# Swaps in an antibody Fv against a Haladaptatus DUF7344 protein

The target is a DUF7344 domain-containing protein from Haladaptatus: MGNDSEDILYEILLDTSLDDDVYRALSSTPRRYTLYTLLEWDRISLDELADVLTGWLYASEYRMATAEDREQLLAELQRQHIRMLRKSGLVDYDPREELLVKPEFSPSVTRLLHWALKNEYGN

The starting Fv, numbered sequentially along each chain: VH: EVQLVQSGAEVKKPGSSVKVSCKASGYTYALEVSHWVRQAPGQGLEWIGEIFLYDGDTKYNQKFKDRATLTVDKSTSTAYMELSSLRSEDTAVYYCARLALSIFRPLEAVWGQGTLVTVSS VL: DIQMTQSPSSVSASVGDRVTITCKASQSISNWLAWYQQKPGKSPKLLIYKASNLASGVPSRFSDSGSGTDFTLTISSLQPEDFATYFCQQDLILPWTFGGGTKVEIK

Folding the sequences together gives this model.
């Protein structure tokens, strides 16, 4: 019966415990990189996150990020990305401290983030 | 720098079991997956299975599903592969491998040194 | 399972030669192909991942072309340390599957 060897992609795509909001959160490069940063550091201030993401996201364009690039990214984080990450349950956010904190991830989320991070290499 | 050190060579009789360990040292990553691959003498590479260190979740090649068991000890960053009901055709070098994934570092593929398992009567 | 068919099984070459090795997948694997080098008695070493990306520390004489089902590893100017066996591997779906290997030998 069945080909267990095909399961990793199917389990990621067919995992009924994953909310649509998780997939929406992962559709954005800044949101994915926010999650990768939290996997390494467990927590990060919004200000530090803006610095990290600006450096990483624009390095691939073979140019230096400008102050305008950072301000635009920070505005996008505040306006949109934090809300979407919170709604999906992938980030805890303290608006008073402006601090993002990694929650405990389920095995399904962990497998999805593993594949997503692996896919980032070579881009 | 991550290094993978495997347990030493083993000589086994048919019908017995072998358990190979694979200990990671150095910096480790939250999303590590330990893969197990074997290579019979003069032959190609054959994937046995994988295990996530974070939660112990496993996937197996169907060929080995009934005889292979993968486990982890998260506290020591050690993965284990046990193969039961050994036959002479199980004689091979058994490798563990990990992809070291981080946005802060280049991709590294890390393989252990291999563990020769010889099955003979 | 995705079968990986690798050719040739061996090649005799001299230092400085251009060597090409082909790998064909039984179905599309997009760009999820890796190449490994293995010397006798040693574990495999990653050369190329996601088809066209050199692993850290791998010389630029190694390159890959292709996508989908047909891939080619090229060594543009063979060096003495390049005499080894080379394997392709698909990493799109489990199980990992490997080509049968190509042994590059000194002529």
């Amino acid at each position: 019966m069945g080909n267990d060897s095909e399961d990793i992609l199917y389990e990621i795509l067919l995992d009924t415990s994953l909310d649509d909001d998780v997939y929406r959160a992962l559709s954005s490069t800044p949101r994915r990189y926010t999650l990768y940063t939290l996997l390494e550091w467990d927590r990060i201030s919004l200000d530090e996150l803006a610095d990290v993401l600006t450096g990483w996201l624009y390095a691939s364009e073979y140019r230096m990020a400008t102050a305008e690039d950072r301000e635009q990214l920070l505005a996008e984080l505040q306006r949109q990305h934090i809300r979407m990450l919170r709604k999906s349950g992938l980030v805890d956010y303290d608006p008073r401290e402006e601090l993002l904190v990694k929650p405990e991830f389920s095995p399904s989320v962990t497998r999805l983030l593993h594949w997503a991070l692996k896919n980032e290499y070579g881009n | 720098e991550v290094q993978l050190v495997q347990s030493g060579a083993e000589v086994k009789k048919p019908g017995s079991s072998v358990k190979v360990s694979c200990k990671a040292s150095g910096y480790t990553y939250a999303l590590e997956v330990s893969h197990w691959v074997r290579q019979a003498p003069g032959q190609g590479l054959e994937w046995i299975g994988e295990i996530f260190l974070y939660d112990g979740d496993t996937k197996y090649n169907q060929k080995f599903k009934d005889r292979a068991t993968l486990t982890v000890d998260k506290s020591t960053s050690t993965a284990y592969m046990e193969l039961s009901s050994l036959r002479s055709e199980d004689t091979a070098v058994y490798y563990c491998a990990r992809l070291a994934l981080s946005i802060f570092r280049p991709l590294e593929a890390v393989w252990g040194q291999g563990t020769l398992v010889t099955v003979s009567s | 399972d995705i079968q990986m068919t690798q050719s040739p099984s061996s090649v005799s070459a001299s230092v400085g030669d251009r060597v090409t090795i082909t790998c064909k997948a039984s179905q599309s694997i997009s760009n999820w192909l890796a190449w490994y080098q293995q010397k006798p008695g040693k574990s495999p070493k990653l050369l190329i991942y996601k088809a066209s990306n050199l692993a850290s520390g791998v010389p630029s004489r190694f390159s890959d072309s292709g996508s989908g089902t047909d891939f080619t590893l090229t060594i543009s100017s063979l060096q003495p340390e390049d005499f080894a066996t080379y394997f392709c591997q698909q990493d799109l779906i489990l199980p990992w599957t490997f080509g049968g290997g190509t042994k590059v030998e000194i002529k």

All structures and binding outcomes here are computed predictions, not laboratory measurements.

## Glycine in place of heavy Lys59

What happens with glycine in place of heavy Lys59, in CDR-H2?

Prediction: Computed binding holds level, and the starting design remains the parent. Lysine lies against target Arg111, which glycine only grazes. Lost packing may be offset by relief from two neighboring positive charges.

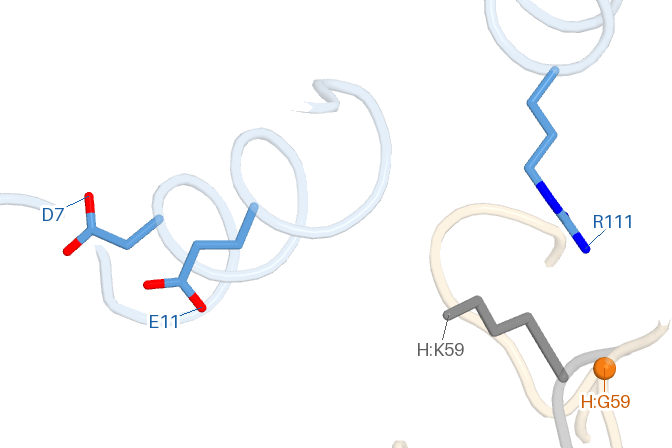
Glycine (orange) in place of heavy Lys59 (gray), with target Asp7, Glu11 and Arg111 in blue. Dashes in these pictures mark polar contacts in a single prediction; a bond that most other predictions lack is treated as absent in the text.

## Glutamate in place of heavy Leu99

How does glutamate fare in place of heavy Leu99, in CDR-H3?

Prediction: The modelled interface improves, and this variant becomes the parent. Leucine simply rests against target Lys118. Glutamate keeps that contact, adds a salt bridge to it and hydrogen-bonds to target His114. These polar pairings probably outweigh the contact lost between heavy Leu31 and target Leu113.

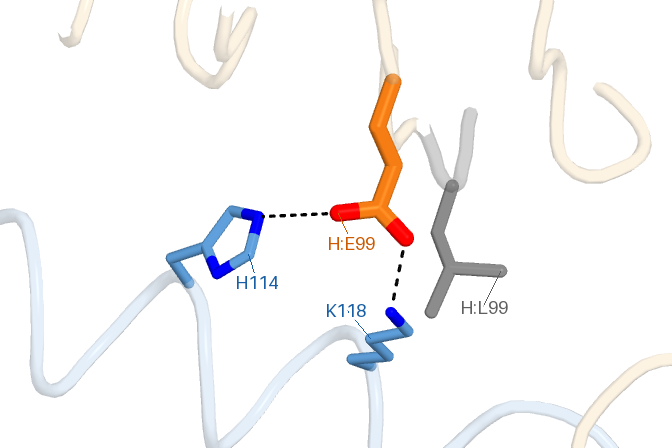
Glutamate in place of heavy Leu99, with target His114 and Lys118.

## Glycine in place of heavy Asp57

What does glycine do in place of heavy Asp57, in CDR-H2?

Prediction: The swap is predicted to be harmful and is dropped. Aspartate sits against target Pro107 and forms a salt bridge with target Arg111. Glycine gives up both, the likely cause. Light Tyr49 also loses its packing against target Tyr121.

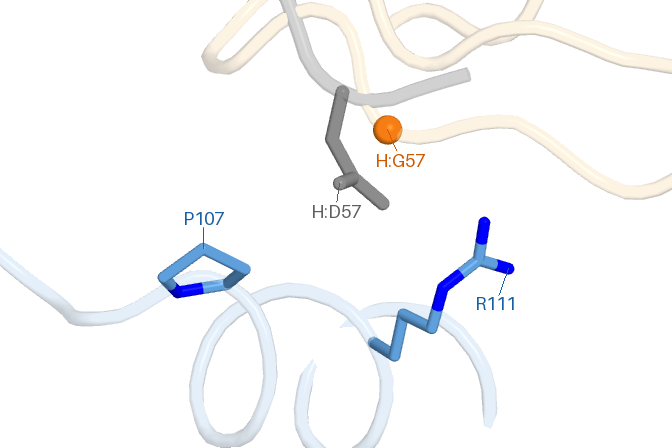
Glycine in place of heavy Asp57, with target Pro107 and Arg111.

## Asparagine, leucine and tyrosine in place of heavy Asp55, Ala100 and Ala109

What if the heavy chain takes asparagine in place of Asp55 in CDR-H2, plus leucine in place of Ala100 and tyrosine in place of Ala109 in CDR-H3?

Prediction: Computed binding goes up, and all three swaps enter the parent. Neither alanine has a steady target contact, whereas Tyr109 hydrogen-bonds to target Lys118 and Leu100 brushes target Tyr121. Asn55 meets target Pro107 more lightly than aspartate does, and some packing is lost elsewhere, including that of heavy Glu99 against target Lys118. This variant alone cannot assign credit to any one swap.

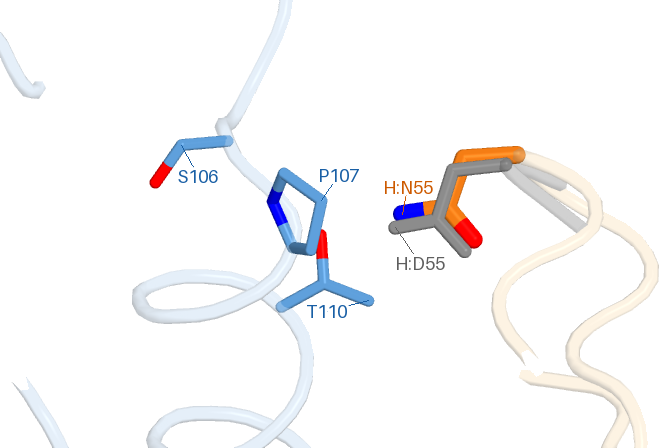
Asparagine in place of heavy Asp55, with target Ser106, Pro107 and Thr110.

## Tyrosine in place of heavy Phe52

What follows from tyrosine in place of heavy Phe52, in CDR-H2?

Prediction: The variant is predicted to bind about as well as the parent, which stays. Either ring lies against target Thr110, Arg111 and His114. The added hydroxyl hydrogen-bonds to that histidine, perhaps only repaying the cost of leaving water.

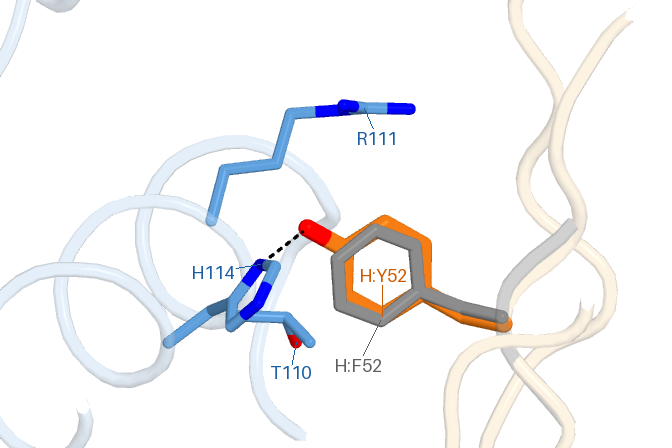
Tyrosine in place of heavy Phe52, with target Thr110, Arg111 and His114.

## Tryptophan in place of heavy Tyr109

How does CDR-H3 respond to tryptophan in place of heavy Tyr109?

Prediction: The swap is predicted to be harmless, though the parent keeps tyrosine. A hydrogen bond to target Lys118 gives way to packing against it, suggesting that either aromatic side chain can partner this lysine.

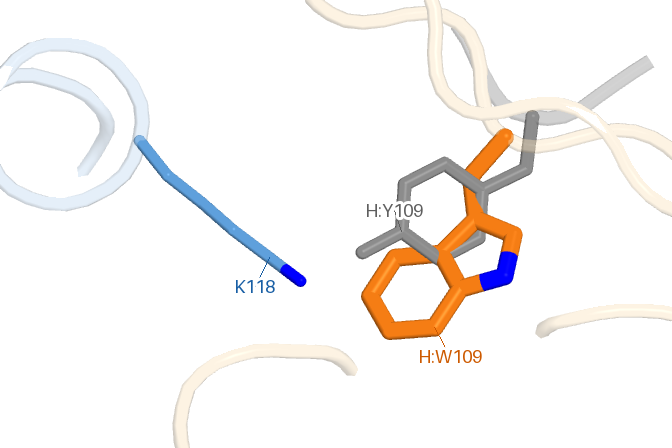
Tryptophan in place of heavy Tyr109, with target Lys118.

## Tyrosine in place of heavy Pro106

What about tyrosine in place of heavy Pro106, in CDR-H3?

Prediction: The modelled interface deteriorates, so proline stays. Both residues only skim target Tyr121, but heavy Tyr27 loses its hydrogen bond to target Glu40, and heavy Asp57 comes away from target Pro107. Proline restricts the backbone and may matter mainly for loop shape.

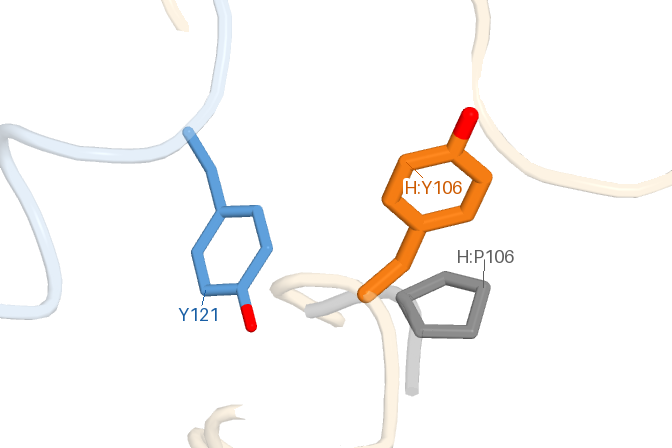
Tyrosine in place of heavy Pro106, with target Tyr121.

## Glutamate, leucine and asparagine in place of heavy Asp57, light Tyr49 and light Ile93

What comes of combining glutamate in place of heavy Asp57, leucine in place of light Tyr49 in the framework, and asparagine in place of light Ile93 in CDR-L3?

Prediction: Computed binding goes down, and none of the swaps is kept. Glu57 retains the salt bridge to target Arg111 but leaves target Pro107. Leu49 meets target Tyr121 more closely than tyrosine does, and Asn93 grazes target Asp7 and Ile8, where isoleucine has no steady contact. Among other shifts, heavy Tyr54 loses its hydrogen bond to the backbone of target Phe105. The longer acid may disturb CDR-H2, but the three effects cannot be separated.

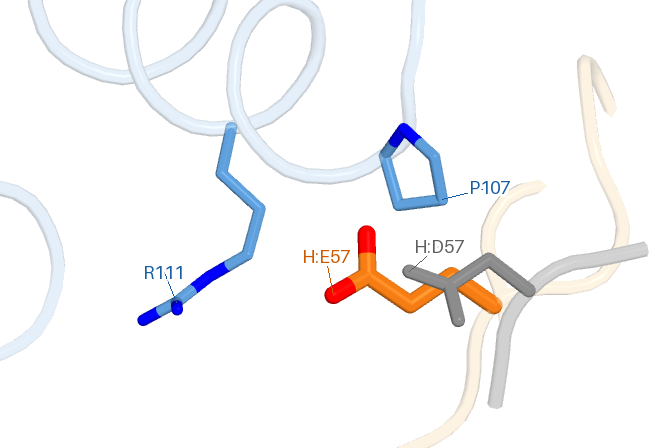
Glutamate in place of heavy Asp57, with target Pro107 and Arg111.

## Tryptophan in place of light Tyr49

What is the effect of tryptophan in place of light Tyr49?

Prediction: Computed binding scarcely moves, and the parent stands. The larger ring settles against target Tyr121 and Gly122, which tyrosine only brushes, while light Ile29 and Leu92 gain contacts with target Asp4. The contacts do not explain the lack of gain.

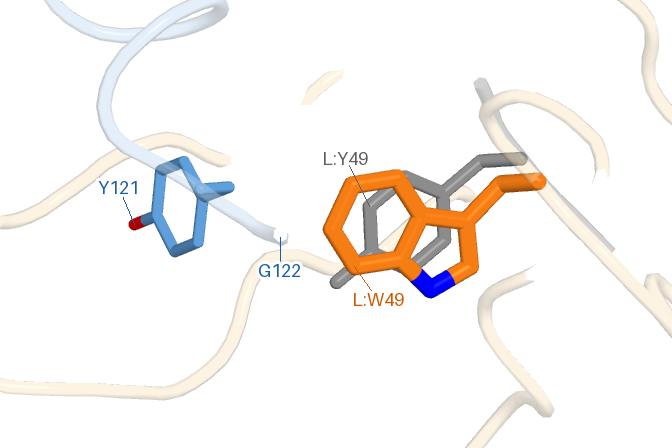
Tryptophan in place of light Tyr49, with target Tyr121 and Gly122.

## Glutamate in place of light Ser30

How does the Fv fare with glutamate in place of light Ser30, in CDR-L1?

Prediction: It is predicted to bind much as before, and serine remains. Serine lightly touches target Ser5, while glutamate finds no steady partner and probably faces solvent. Heavy Tyr27 and Asp57 lose the same contacts as with tyrosine at heavy 106, so those losses alone seem not to explain that earlier decline.

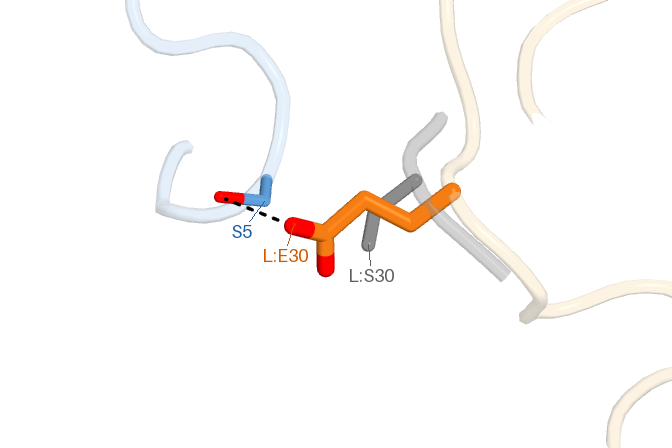
Glutamate in place of light Ser30, with target Ser5.

## Threonine in place of heavy Pro106

What does threonine do in place of heavy Pro106?

Prediction: This variant is predicted to bind worse and is set aside. The faint contact with target Tyr121 persists, but heavy Ile103 parts from target Tyr33, and heavy Phe104 from target Val52. Declines with both a small and a large replacement suggest that proline holds CDR-H3 in shape.

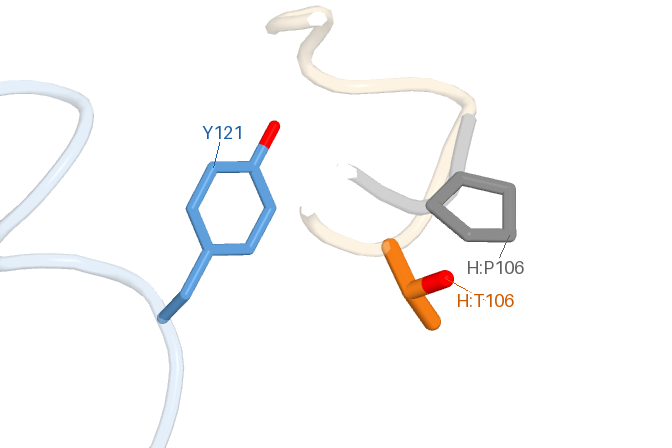
Threonine in place of heavy Pro106, with target Tyr121.

## Glycine in place of light Asp91

What happens with glycine in place of light Asp91, in CDR-L3?

Prediction: The swap is predicted to be roughly neutral and is not adopted. Target Lys118 loses both the aspartate's salt bridge and its hydrogen bond with heavy Tyr109. Heavy Glu99 may supply enough countercharge by itself.

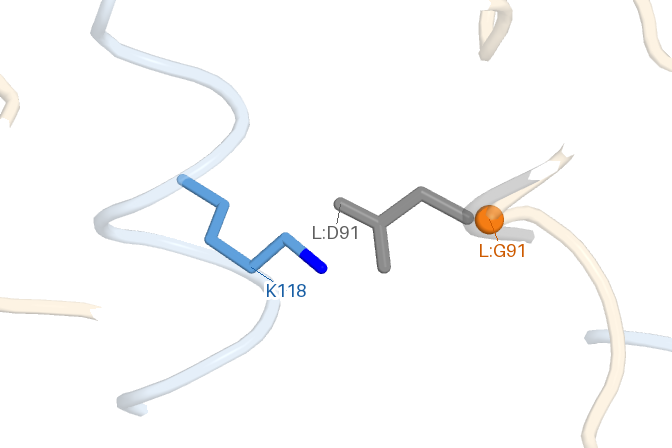
Glycine in place of light Asp91, with target Lys118.

## Aspartate in place of heavy Asn55

What about aspartate, the starting residue, in place of heavy Asn55?

Prediction: The swap is predicted to be helpful and joins the parent. Both residues only graze target Ser106, Pro107 and Thr110, so contacts offer no explanation, though negative charge may suit the region around target Arg111. The earlier gain from three swaps now appears to belong to heavy Leu100, Tyr109 or both.

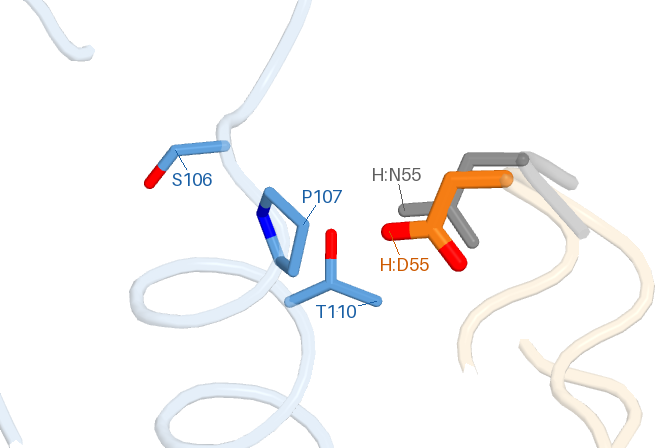
Aspartate in place of heavy Asn55, with target Ser106, Pro107 and Thr110.

## Tyrosine, leucine and histidine in place of heavy Asp57, light Tyr49 and light Lys50

What results from tyrosine in place of heavy Asp57, leucine in place of light Tyr49, and histidine in place of light Lys50 in CDR-L2?

Prediction: The modelled interface deteriorates sharply, and the parent is retained. Tyr57 trades the salt bridge with target Arg111 for packing, and hydrogen-bonds to target Glu11. His50 loses lysine's hydrogen bonds to the backbone of target Asn119 and Tyr121, and Leu49 has no steady contact. The Fv shifts on the target, bringing heavy Glu50 near the like charge of target Asp4. Removing two polar anchors may be responsible, but no swap is isolated.

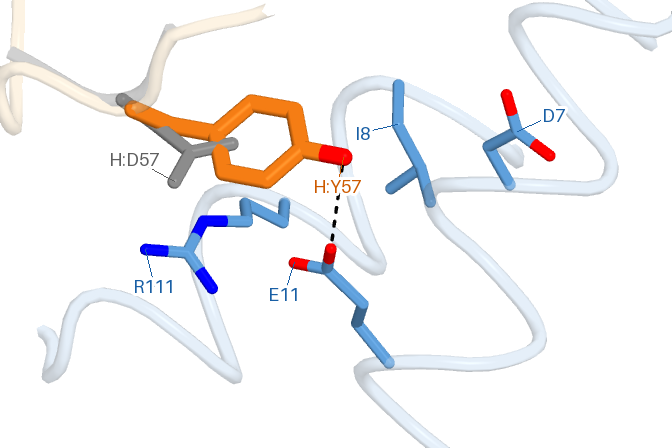
Tyrosine in place of heavy Asp57, with the parent laid onto the new pose and target Asp7, Ile8, Glu11 and Arg111 drawn.

## The final design and what the target favors

The best design carries, in its heavy chain, glutamate in place of Leu99, leucine in place of Ala100 and tyrosine in place of Ala109. It is predicted to bind far better than the start, with a confidently modelled interface.

Its sequence: VH: EVQLVQSGAEVKKPGSSVKVSCKASGYTYALEVSHWVRQAPGQGLEWIGEIFLYDGDTKYNQKFKDRATLTVDKSTSTAYMELSSLRSEDTAVYYCARELLSIFRPLEYVWGQGTLVTVSS VL: DIQMTQSPSSVSASVGDRVTITCKASQSISNWLAWYQQKPGKSPKLLIYKASNLASGVPSRFSDSGSGTDFTLTISSLQPEDFATYFCQQDLILPWTFGGGTKVEIK

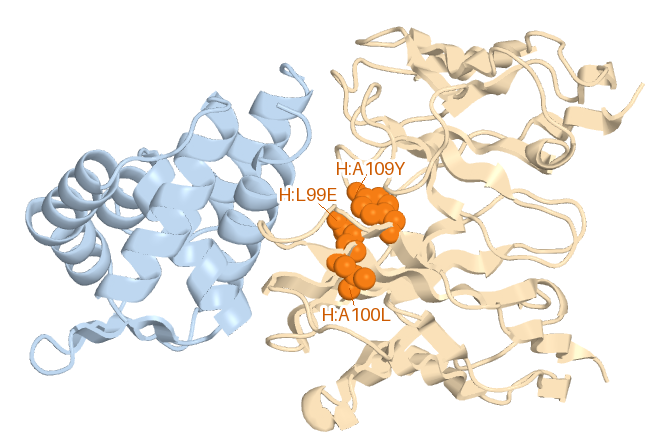
The final complex, with the target pale blue, the binder pale orange and the side chains that differ from the start as orange spheres.

The predictions favor acids facing the target's basic helix: heavy Glu99 at target His114 and Lys118, and heavy Asp57, alongside Glu50, at target Arg111. They prefer aspartate to asparagine at heavy 55, and favor heavy Leu100 together with tyrosine or tryptophan at heavy 109.

Much of the modelled packing comes from large nonpolar side chains. Heavy 52 accepts phenylalanine or tyrosine. Heavy Leu101 and light Trp32 flank target Lys118, while heavy Ile103 and Phe104 cover the target patch around Tyr36 and Trp41, though no variant tests these four.

The predictions argue against replacing heavy Pro106 or Asp57 and, less certainly, light Lys50. Extra contacts alone, as with tryptophan at light 49, need not raise computed binding.